# Fitting a minibinder to an SseB N-terminal domain-containing protein

One arginine stands out on the target, an SseB protein N-terminal domain-containing protein from Pseudonocardiaceae. It offers the starting binder a salt bridge, hydrogen bonds and a surface for nonpolar side chains, all at once.

Target sequence: MTAPYQKPPVTEAMREQAKMMPNSWLPVAFDLDQDGTLQSNEVMGRYRVDIYGEITDEYVPNPRYLALPPPPVSAELRELARSHAGGWVEVVDPAHSGPDVPPSAVVGRYPVDSTGSIVELFEANPDYRPSPLALGWPVPRSELEAIMQRAHIGQGDMDDVRQAALTAELVLPADPTRPEGEHLVPRDGADRRIVDAFVADSATPEDWPPHWQRLTGAAVAALVDKLGEPVDLLLHGAPDLRVQIPGNALRAAAQPS

Starting minibinder, 81 residues: MSEIAKEAKKRLKGYKKSELPPKNGVKAYLYTKKEDGVYKAYILYLKEDGEPKFLLPIKPNSSDNDDDDYNEILALFDFLV

Computed backbone of the complex, before any changes:
């Protein structure tokens, strides 16, 4: 894929699908199966569909395929370039720190002429994998939220999330009528009950009851064992960042393999 | 029963139903089926009254872990709504 984030042309098939999805987002994929099946890892973006079922020109690329524009040349980058005459200077992903830069964290590079001046012909790195920060996600408030962000964009997995959740401090609903002590306040889901857990106080919604408790994931796992019924844990991070785990999976993550 | 509901019942026979947590006012069910190395999924969007609105076929990546598979679809749903 040499130009992965270009706005795709609108096809007749897309227009037909959009008519069924007024006031919503139409998924756009590189290819569809013969029966119109959408490959989850091939969704390149979404088009806004108006209330009449017409595709608008508002297109949002999927972060996994985002082509970043050349960064502005900062004074710091110009200063660095003075020691790289006849070579190049690399631009590094904003989430990376330290001197050991993996190839996937290099955004690209600028050539530097023989006088130490940057030539504004940016060379993008095709192996660059943008961090959540580079994609515009908020600075994570915890290691757990950072790991949830990476899993969300396909750069991590749920094993990492489960391990991080085990030791994280979580904010959960509390029932103020209960005696002192730790407890769960599940709510109904479709098949199973759901326990909501927030990565920070600032992640808690204003329209929920204002009673909260703080528990580690390990404490949550122990409480789930006492419930005697299956529950799912729904982890909440940045305003719309969500990850769901079966309640017993925290205990499994705690055990040595 | 609406025509969309009849079609969904027919297509989704034998699928495992899960709920996707609502986002941005959008409610949906996830239907999945793993059979003979084939992993199929649908997201059934709902109207405000709970009736079927649209059935979106998805071909998820298959893995050894159902939680990873579910959360991949949840992330896609969260991107689409």
């Amino acid at each position: 894929m040499t130009a992965p984030y270009q706005k795709p042309p609108v096809t007749e098939a897309m227009r037909e699908q959009a008519k069924m999805m007024p006031n919503s987002w139409l998924p756009v994929a590189f290819d569809l199966d013969q029966d119109g099946t959408l490959q989850s890892n091939e969704v390149m973006g979404r088009y806004r569909v108006d209330i009449y079922g017409e595709i608008t020109d508002e297109y949002v690329p999927n972060p996994r395929y985002l082509a970043l524009p050349p960064p502005p040349v900062s004074a710091e980058l110009r200063e660095l370039a003075r020691s790289h005459a006849g070579g190049w200077v690399e631009v590094v992903d904003p989430a990376h720190s330290g001197p050991d830069v993996p190839p996937s964290a290099v955004v690209g590079r600028y050539p530097v002429d023989s006088t130490g001046s940057i030539v504004e012909l940016f060379e993008a790195n095709p192996d660059y994998r943008p961090s959540p920060l580079a994609l515009g996600w908020p600075v994570p408030r915890s290691e757990l939220e950072a790991i949830m962000q990476r899993a969300h964009i396909g750069q991590g997995d749920m094993d990492d999330v489960r391990q991080a959740a085990l030791t994280a401090e979580l904010v959960l609903p509390a029932d103020p009528t209960r005696p002192e002590g730790e407890h769960l306040v599940p709510r109904d889901g479709a098949d199973r009950r759901i326990v909501d857990a927030f990565v920070a106080d600032s992640a808690t919604p204003e329209d929920w009851p204002p009673h909260w408790q703080r528990l580690t994931g390990a404490a949550v796992a122990a409480l789930v064992d006492k419930l005697g019924e299956p529950v799912d844990l729904l982890l909440h991070g940045a305003p719309d960042l969500r990850v769901q785990i079966p309640g017993n999976a925290l205990r499994a993550a705690a055990q040595p393999s | 029963m609406s025509e969309i509901a009849k079609e969904a019942k027919k297509r989704l026979k034998g699928y495992k139903k899960s709920e996707l947590p609502p986002k941005n006012g959008v409610k949906a069910y996830l239907y999945t089926k793993k059979e003979d190395g084939v992993y199929k999924a649908y997201i059934l969007y709902l109207k405000e009254d709970g009736e079927p609105k649209f059935l979106l076929p998805i071909k998820p990546n298959s893995s050894d872990n159902d939680d990873d598979d579910y959360n991949e679809i949840l992330a896609l749903f969260d991107f689409l709504v």

All structures and binding outcomes here are computed, and none is measured. Each round mutates the parent sequence, meaning the best binder so far, and is judged against it.

## Strand 4 and helix 2

Problem 1. Binder Pro57 shares a backbone hydrogen bond with target Leu38, and binder Asp68 rests on target Met158. Is Pro57→Gln + Asp68→Phe worth making?

Solution. Probably not; binding is predicted to fall, so the parent sequence stays. No reliable pose emerges, and neither mutation can be singled out.

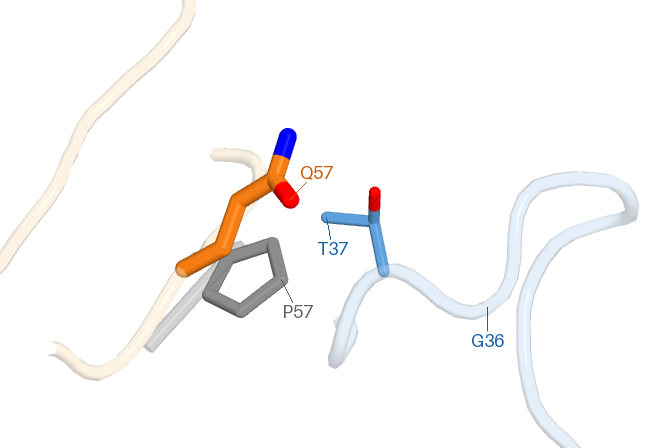
Pro57→Gln near target Gly36 and Thr37, with the old side chain gray, the new one orange and target residues blue. These views use one predicted model apiece and draw its polar contacts as dashes; the description keeps to bonds found in a majority of the models.

Problem 2. Binder Tyr70 lies against target Gln244 and hydrogen-bonds to it. Sort Tyr70→Phe into a bin: stronger binder, weaker binder or no change?

Solution. A stronger binder is predicted, and it becomes the parent sequence. Phe70 keeps the packing without the hydrogen bond, and binder Tyr29 now meets target Ala190. The ring seems more useful than its hydroxyl.

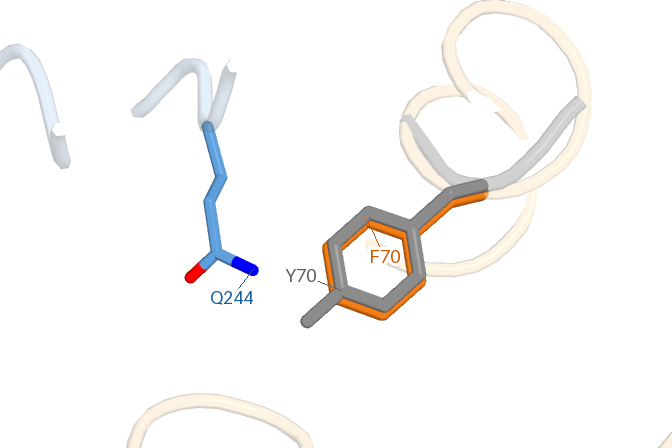
Tyr70→Phe beside target Gln244.

Problem 3. Binder Phe54, on strand 4, nestles against target Met20, Met21 and Ser24. What does Phe54→Tyr do to affinity?

Solution. It reduces predicted affinity and is dropped. Tyr54 touches only Met21, and binder Lys53 loses its hydrogen bond to the backbone of target Pro22. This methionine-rich patch may fit a plain phenyl ring best.

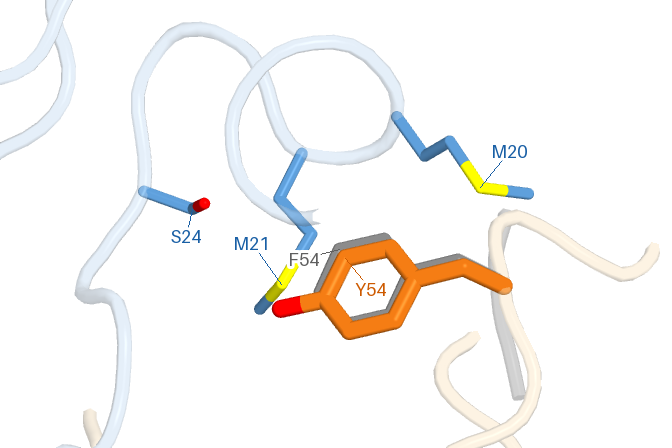
Phe54→Tyr with target Met20, Met21 and Ser24.

Problem 4. Binder Asp68 touches target Met158 near the like-charged target Asp157, while binder Leu74 leans on target Arg242. Is Asp68→Val + Leu74→Lys worthwhile?

Solution. Probably not; binding is predicted to fall sharply, and both are discarded. Lysine beside arginine could bring repulsion, but with paired mutations and no trustworthy pose, that is conjecture.

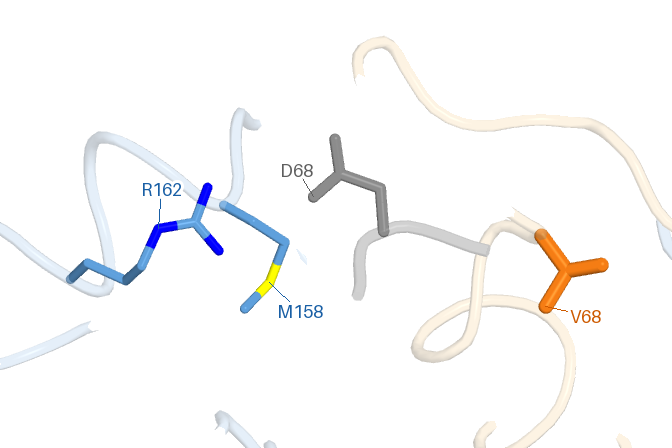
Asp68→Val near target Met158 and Arg162, with the variant laid onto the earlier pose.

Problem 5. Binder Pro60, in a loop, grazes target Ser40, and binder Phe70 covers target Gln244. Where does Pro60→Val + Phe70→Tyr belong: stronger, weaker or unchanged?

Solution. Predicted binding is about unchanged, and the parent sequence stands. Val60 still only brushes Ser40, and Tyr70 regains its hydrogen bond to Gln244. Given round 2, either the hydroxyl's cost is modest or valine offsets it.

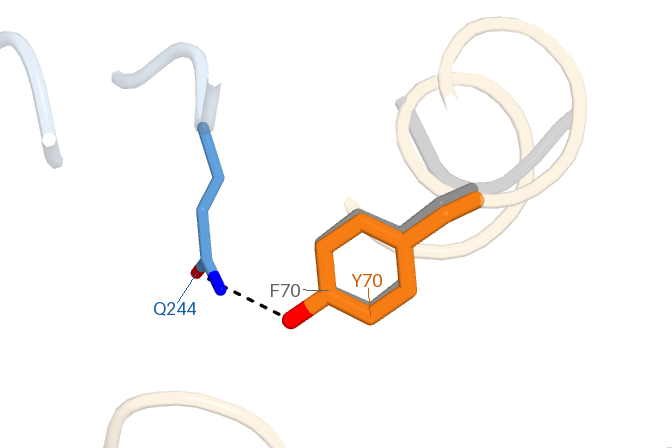
Phe70→Tyr beside target Gln244.

Problem 6. Binder Phe54 contacts target Met20, Met21 and Ser24. Binder Phe79 sits among target Val43, Gly45, Arg46, Pro61, Asn62 and Pro63. How does Phe54→Leu + Phe79→Tyr affect affinity?

Solution. Modelled affinity drops, so neither is kept. Leu54 retains only Met21. Tyr79 adds hydrogen bonds to the target backbone at Arg46, Val60 and Asn62, but leaves Val43. Lost packing may outweigh the new bonds, though either mutation could be responsible.

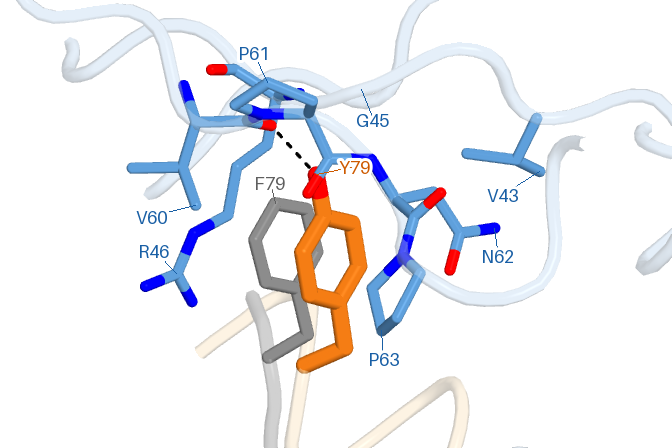
Phe79→Tyr among target Val43, Arg46, Val60 and Asn62.

## Helix 2 and strand 1

Problem 7. Binder Asp67 forms a salt bridge with target Arg162 and touches target Pro246. Is Asp67→Met worth a try?

Solution. Probably, yes. A gain in binding is predicted, and Met67 joins the parent sequence. It lies along target Gln244, Ile245 and Pro246, where a flexible nonpolar chain seems to offer more than the salt bridge does. Elsewhere, binder Lys16 pairs with target Asp191, and binder Glu19 lets go of target Ala190.

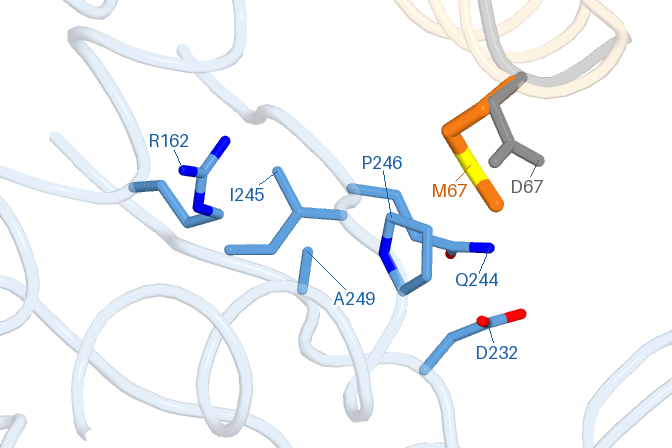
Asp67→Met with target Arg162, Gln244, Ile245 and Pro246.

Problem 8. Binder Lys17, on strand 1, scarcely reaches target Ala190, and binder Asp69 has no lasting target contact. Does Lys17→Arg + Asp69→Val count as stronger, weaker or unchanged?

Solution. Stronger, by prediction, and both mutations carry forward. Arg17 takes over from binder Lys16 in the salt bridge to target Asp191, and binder Glu19 returns to Ala190. Val69 has no steady partner, so the contacts point toward arginine, but its effect is not isolated.

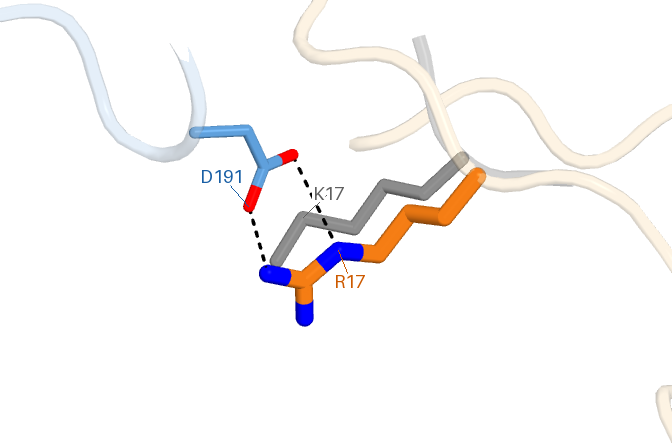
Lys17→Arg near target Asp191, with the old binder laid onto the new pose.

Problem 9. Binder Met67 now touches target Met158, Arg162, Ile245 and Pro246, while binder Phe70 rests on target Gln244. What happens to affinity with Met67→Asp + Phe70→Tyr?

Solution. Computed affinity falls steeply, and the parent sequence is retained. Asp67 reaches only Pro246, while Tyr70 again hydrogen-bonds to Gln244. Lost nonpolar coverage is a plausible cause, consistent with round 7, though both mutations may contribute.

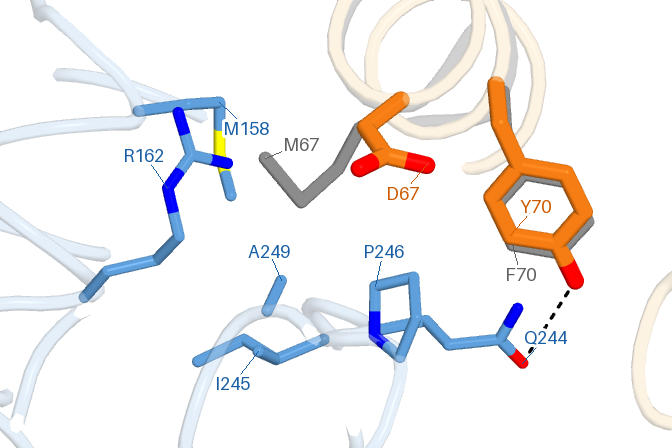
Met67→Asp + Phe70→Tyr with target Met158, Arg162, Gln244, Ile245 and Pro246.

Problem 10. Binder Leu76, on helix 2, presses against target Ser40 and Val43. Would Leu76→Ser pay off?

Solution. Probably not; a large loss of binding is predicted, and leucine stays. Ser76 holds no steady contact, and the binder adopts a different pose. Leucine's nonpolar bulk may help seat the helix.

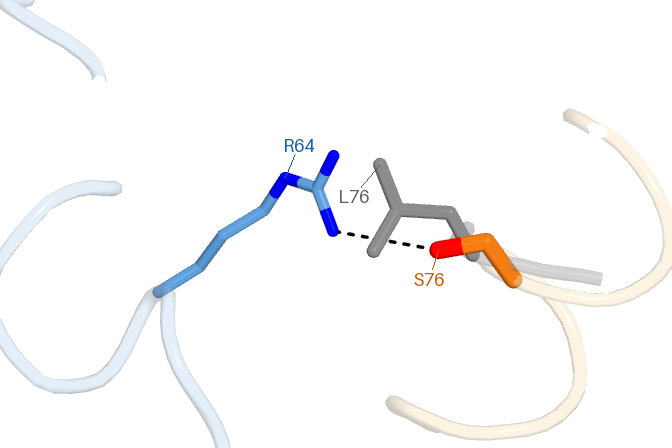
Leu76→Ser near target Arg64, with the old binder laid onto the new pose.

Problem 11. The ring of binder Phe70 lies on target Gln244. Which bin takes Phe70→Asn: stronger, weaker or no change?

Solution. A weaker binder is predicted, so it is set aside. Asn70 makes no lasting target contact, and binder Ile58 parts from target Leu38. An amide could in principle pair with glutamine, but this short one apparently cannot replace the ring.

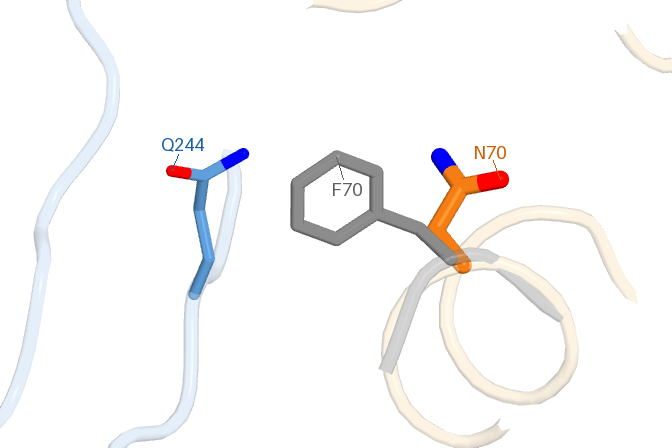
Phe70→Asn beside target Gln244.

Problem 12. Binder Glu19, on strand 1, touches target Ala190 and hydrogen-bonds to its backbone. What does Glu19→Leu do to affinity?

Solution. It greatly reduces expected affinity, and glutamate remains. Leu19 touches target Gly189 and Ala190, but its side chain cannot form the hydrogen bond. This target loop seems to need a polar partner for its backbone.

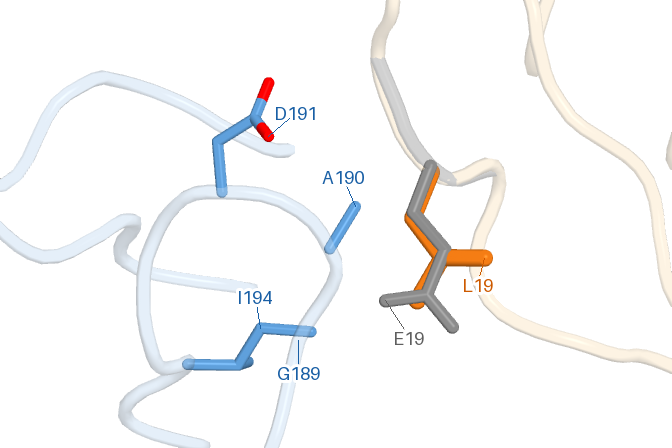
Glu19→Leu with target Gly189, Ala190, Asp191 and Ile194.

## Strand 4 and the rings of helix 2

Problem 13. Binder Lys53 hydrogen-bonds to the backbone of target Pro22. Is Lys53→Arg worth it?

Solution. Not for binding; little change is expected, and lysine stays. Arg53 keeps that bond and adds one to the backbone of target Asn23. Competition from water may leave the extra bond with little net value.

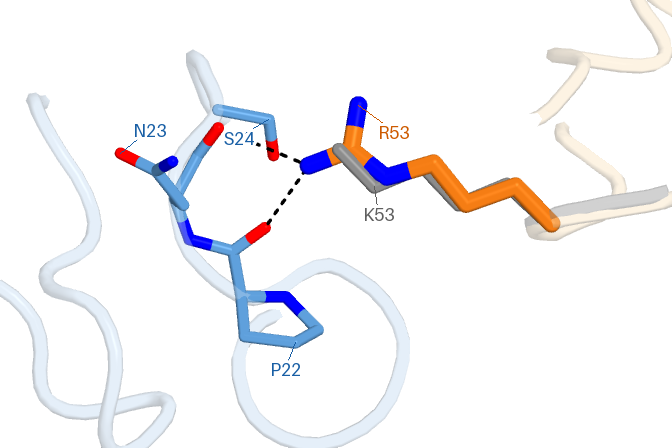
Lys53→Arg with target Pro22, Asn23 and Ser24.

Problem 14. Binder Leu56 rests against target Pro27. How would you sort Leu56→Ile: stronger, weaker or unchanged?

Solution. About unchanged in predicted binding, so the parent sequence holds. Ile56 touches target Met21 instead, apparently trading one nonpolar contact for a comparable one.

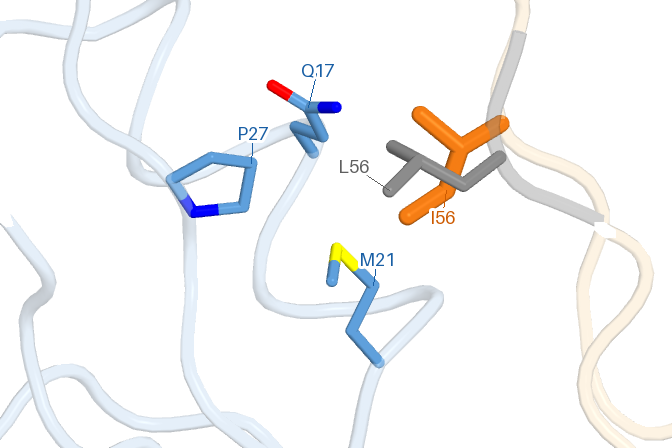
Leu56→Ile with target Gln17, Met21 and Pro27.

Problem 15. Binder Phe79 spans target Val43, Gly45, Arg46 and Pro61 through Pro63, and its backbone hydrogen-bonds to Arg46. How does affinity respond to Phe79→Val?

Solution. It is predicted to decline, and the mutation is left out. Val79 keeps the backbone bond but rests only against target Asn62. Valine is probably too small to fill the ring's place.

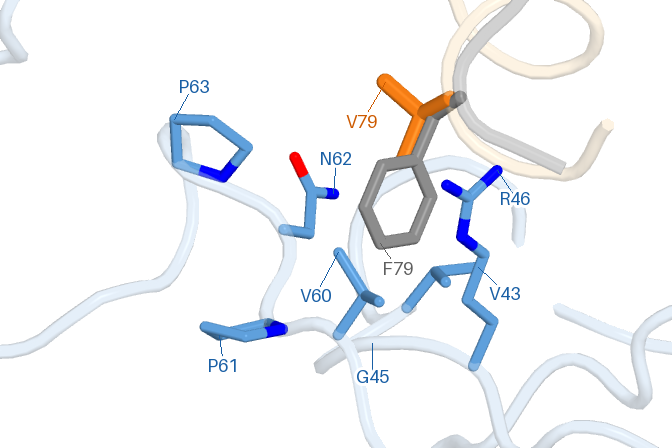
Phe79→Val among target Val43, Gly45, Arg46, Pro61, Asn62 and Pro63.

Problem 16. Binder Phe70 still covers target Gln244. Is Phe70→Ser worth making?

Solution. Probably not; weaker binding is predicted, and phenylalanine stays. Ser70 has no steady target partner, and binder Ile58 again leaves target Leu38. As with asparagine, a small polar side chain seems unable to supply the packing of a ring.

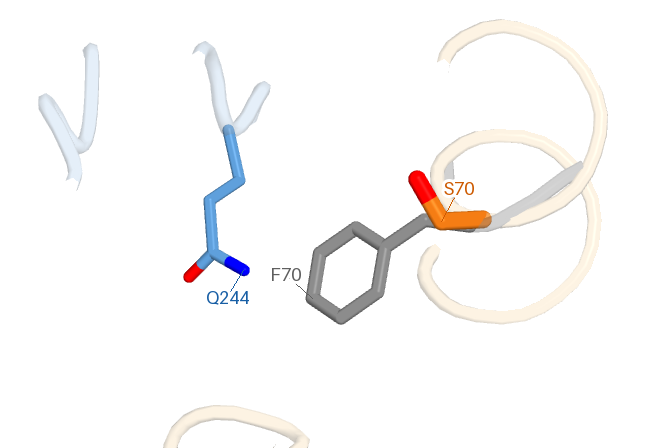
Phe70→Ser beside target Gln244.

## The whole interface

The best design is the parent sequence from round 8, carrying Lys17→Arg + Asp67→Met + Asp69→Val + Tyr70→Phe. It is predicted to bind far better than the start, and its interface is modelled with confidence.

Final sequence: MSEIAKEAKKRLKGYKRSELPPKNGVKAYLYTKKEDGVYKAYILYLKEDGEPKFLLPIKPNSSDNDMDVFNEILALFDFLV

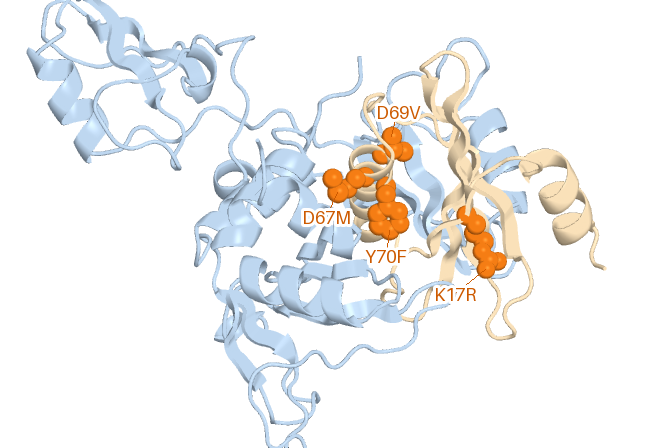
The whole final complex, with the target pale blue, the binder pale orange and side chains that differ from the start as orange spheres.

The predictions favor substantial nonpolar side chains along binder helix 2: methionine at 67 against target Ile245 and Pro246, phenylalanine at 70 on target Gln244, leucine at 76 on target Ser40 and Val43, and phenylalanine at 79 between target Val43 and Pro63. On strand 4, they favor Phe54 against target Met20 and Met21, while accepting lysine or arginine at 53 and leucine or isoleucine at 56.

At the target loop bearing Ala190 and Asp191, the predictions favor polar partners: binder Glu19 for the backbone and possibly binder Arg17, tested only together with Val69, for the charge. Target Arg242, the arginine of the opening, stays surrounded by binder Pro21, Pro22, Leu74 and Asp78.

The changes to avoid, by prediction, are small polar residues at binder positions 70 and 76, valine at 79, tyrosine at 54 and leucine at 19. A positive charge at 74 is also suspect, though it is never tested alone.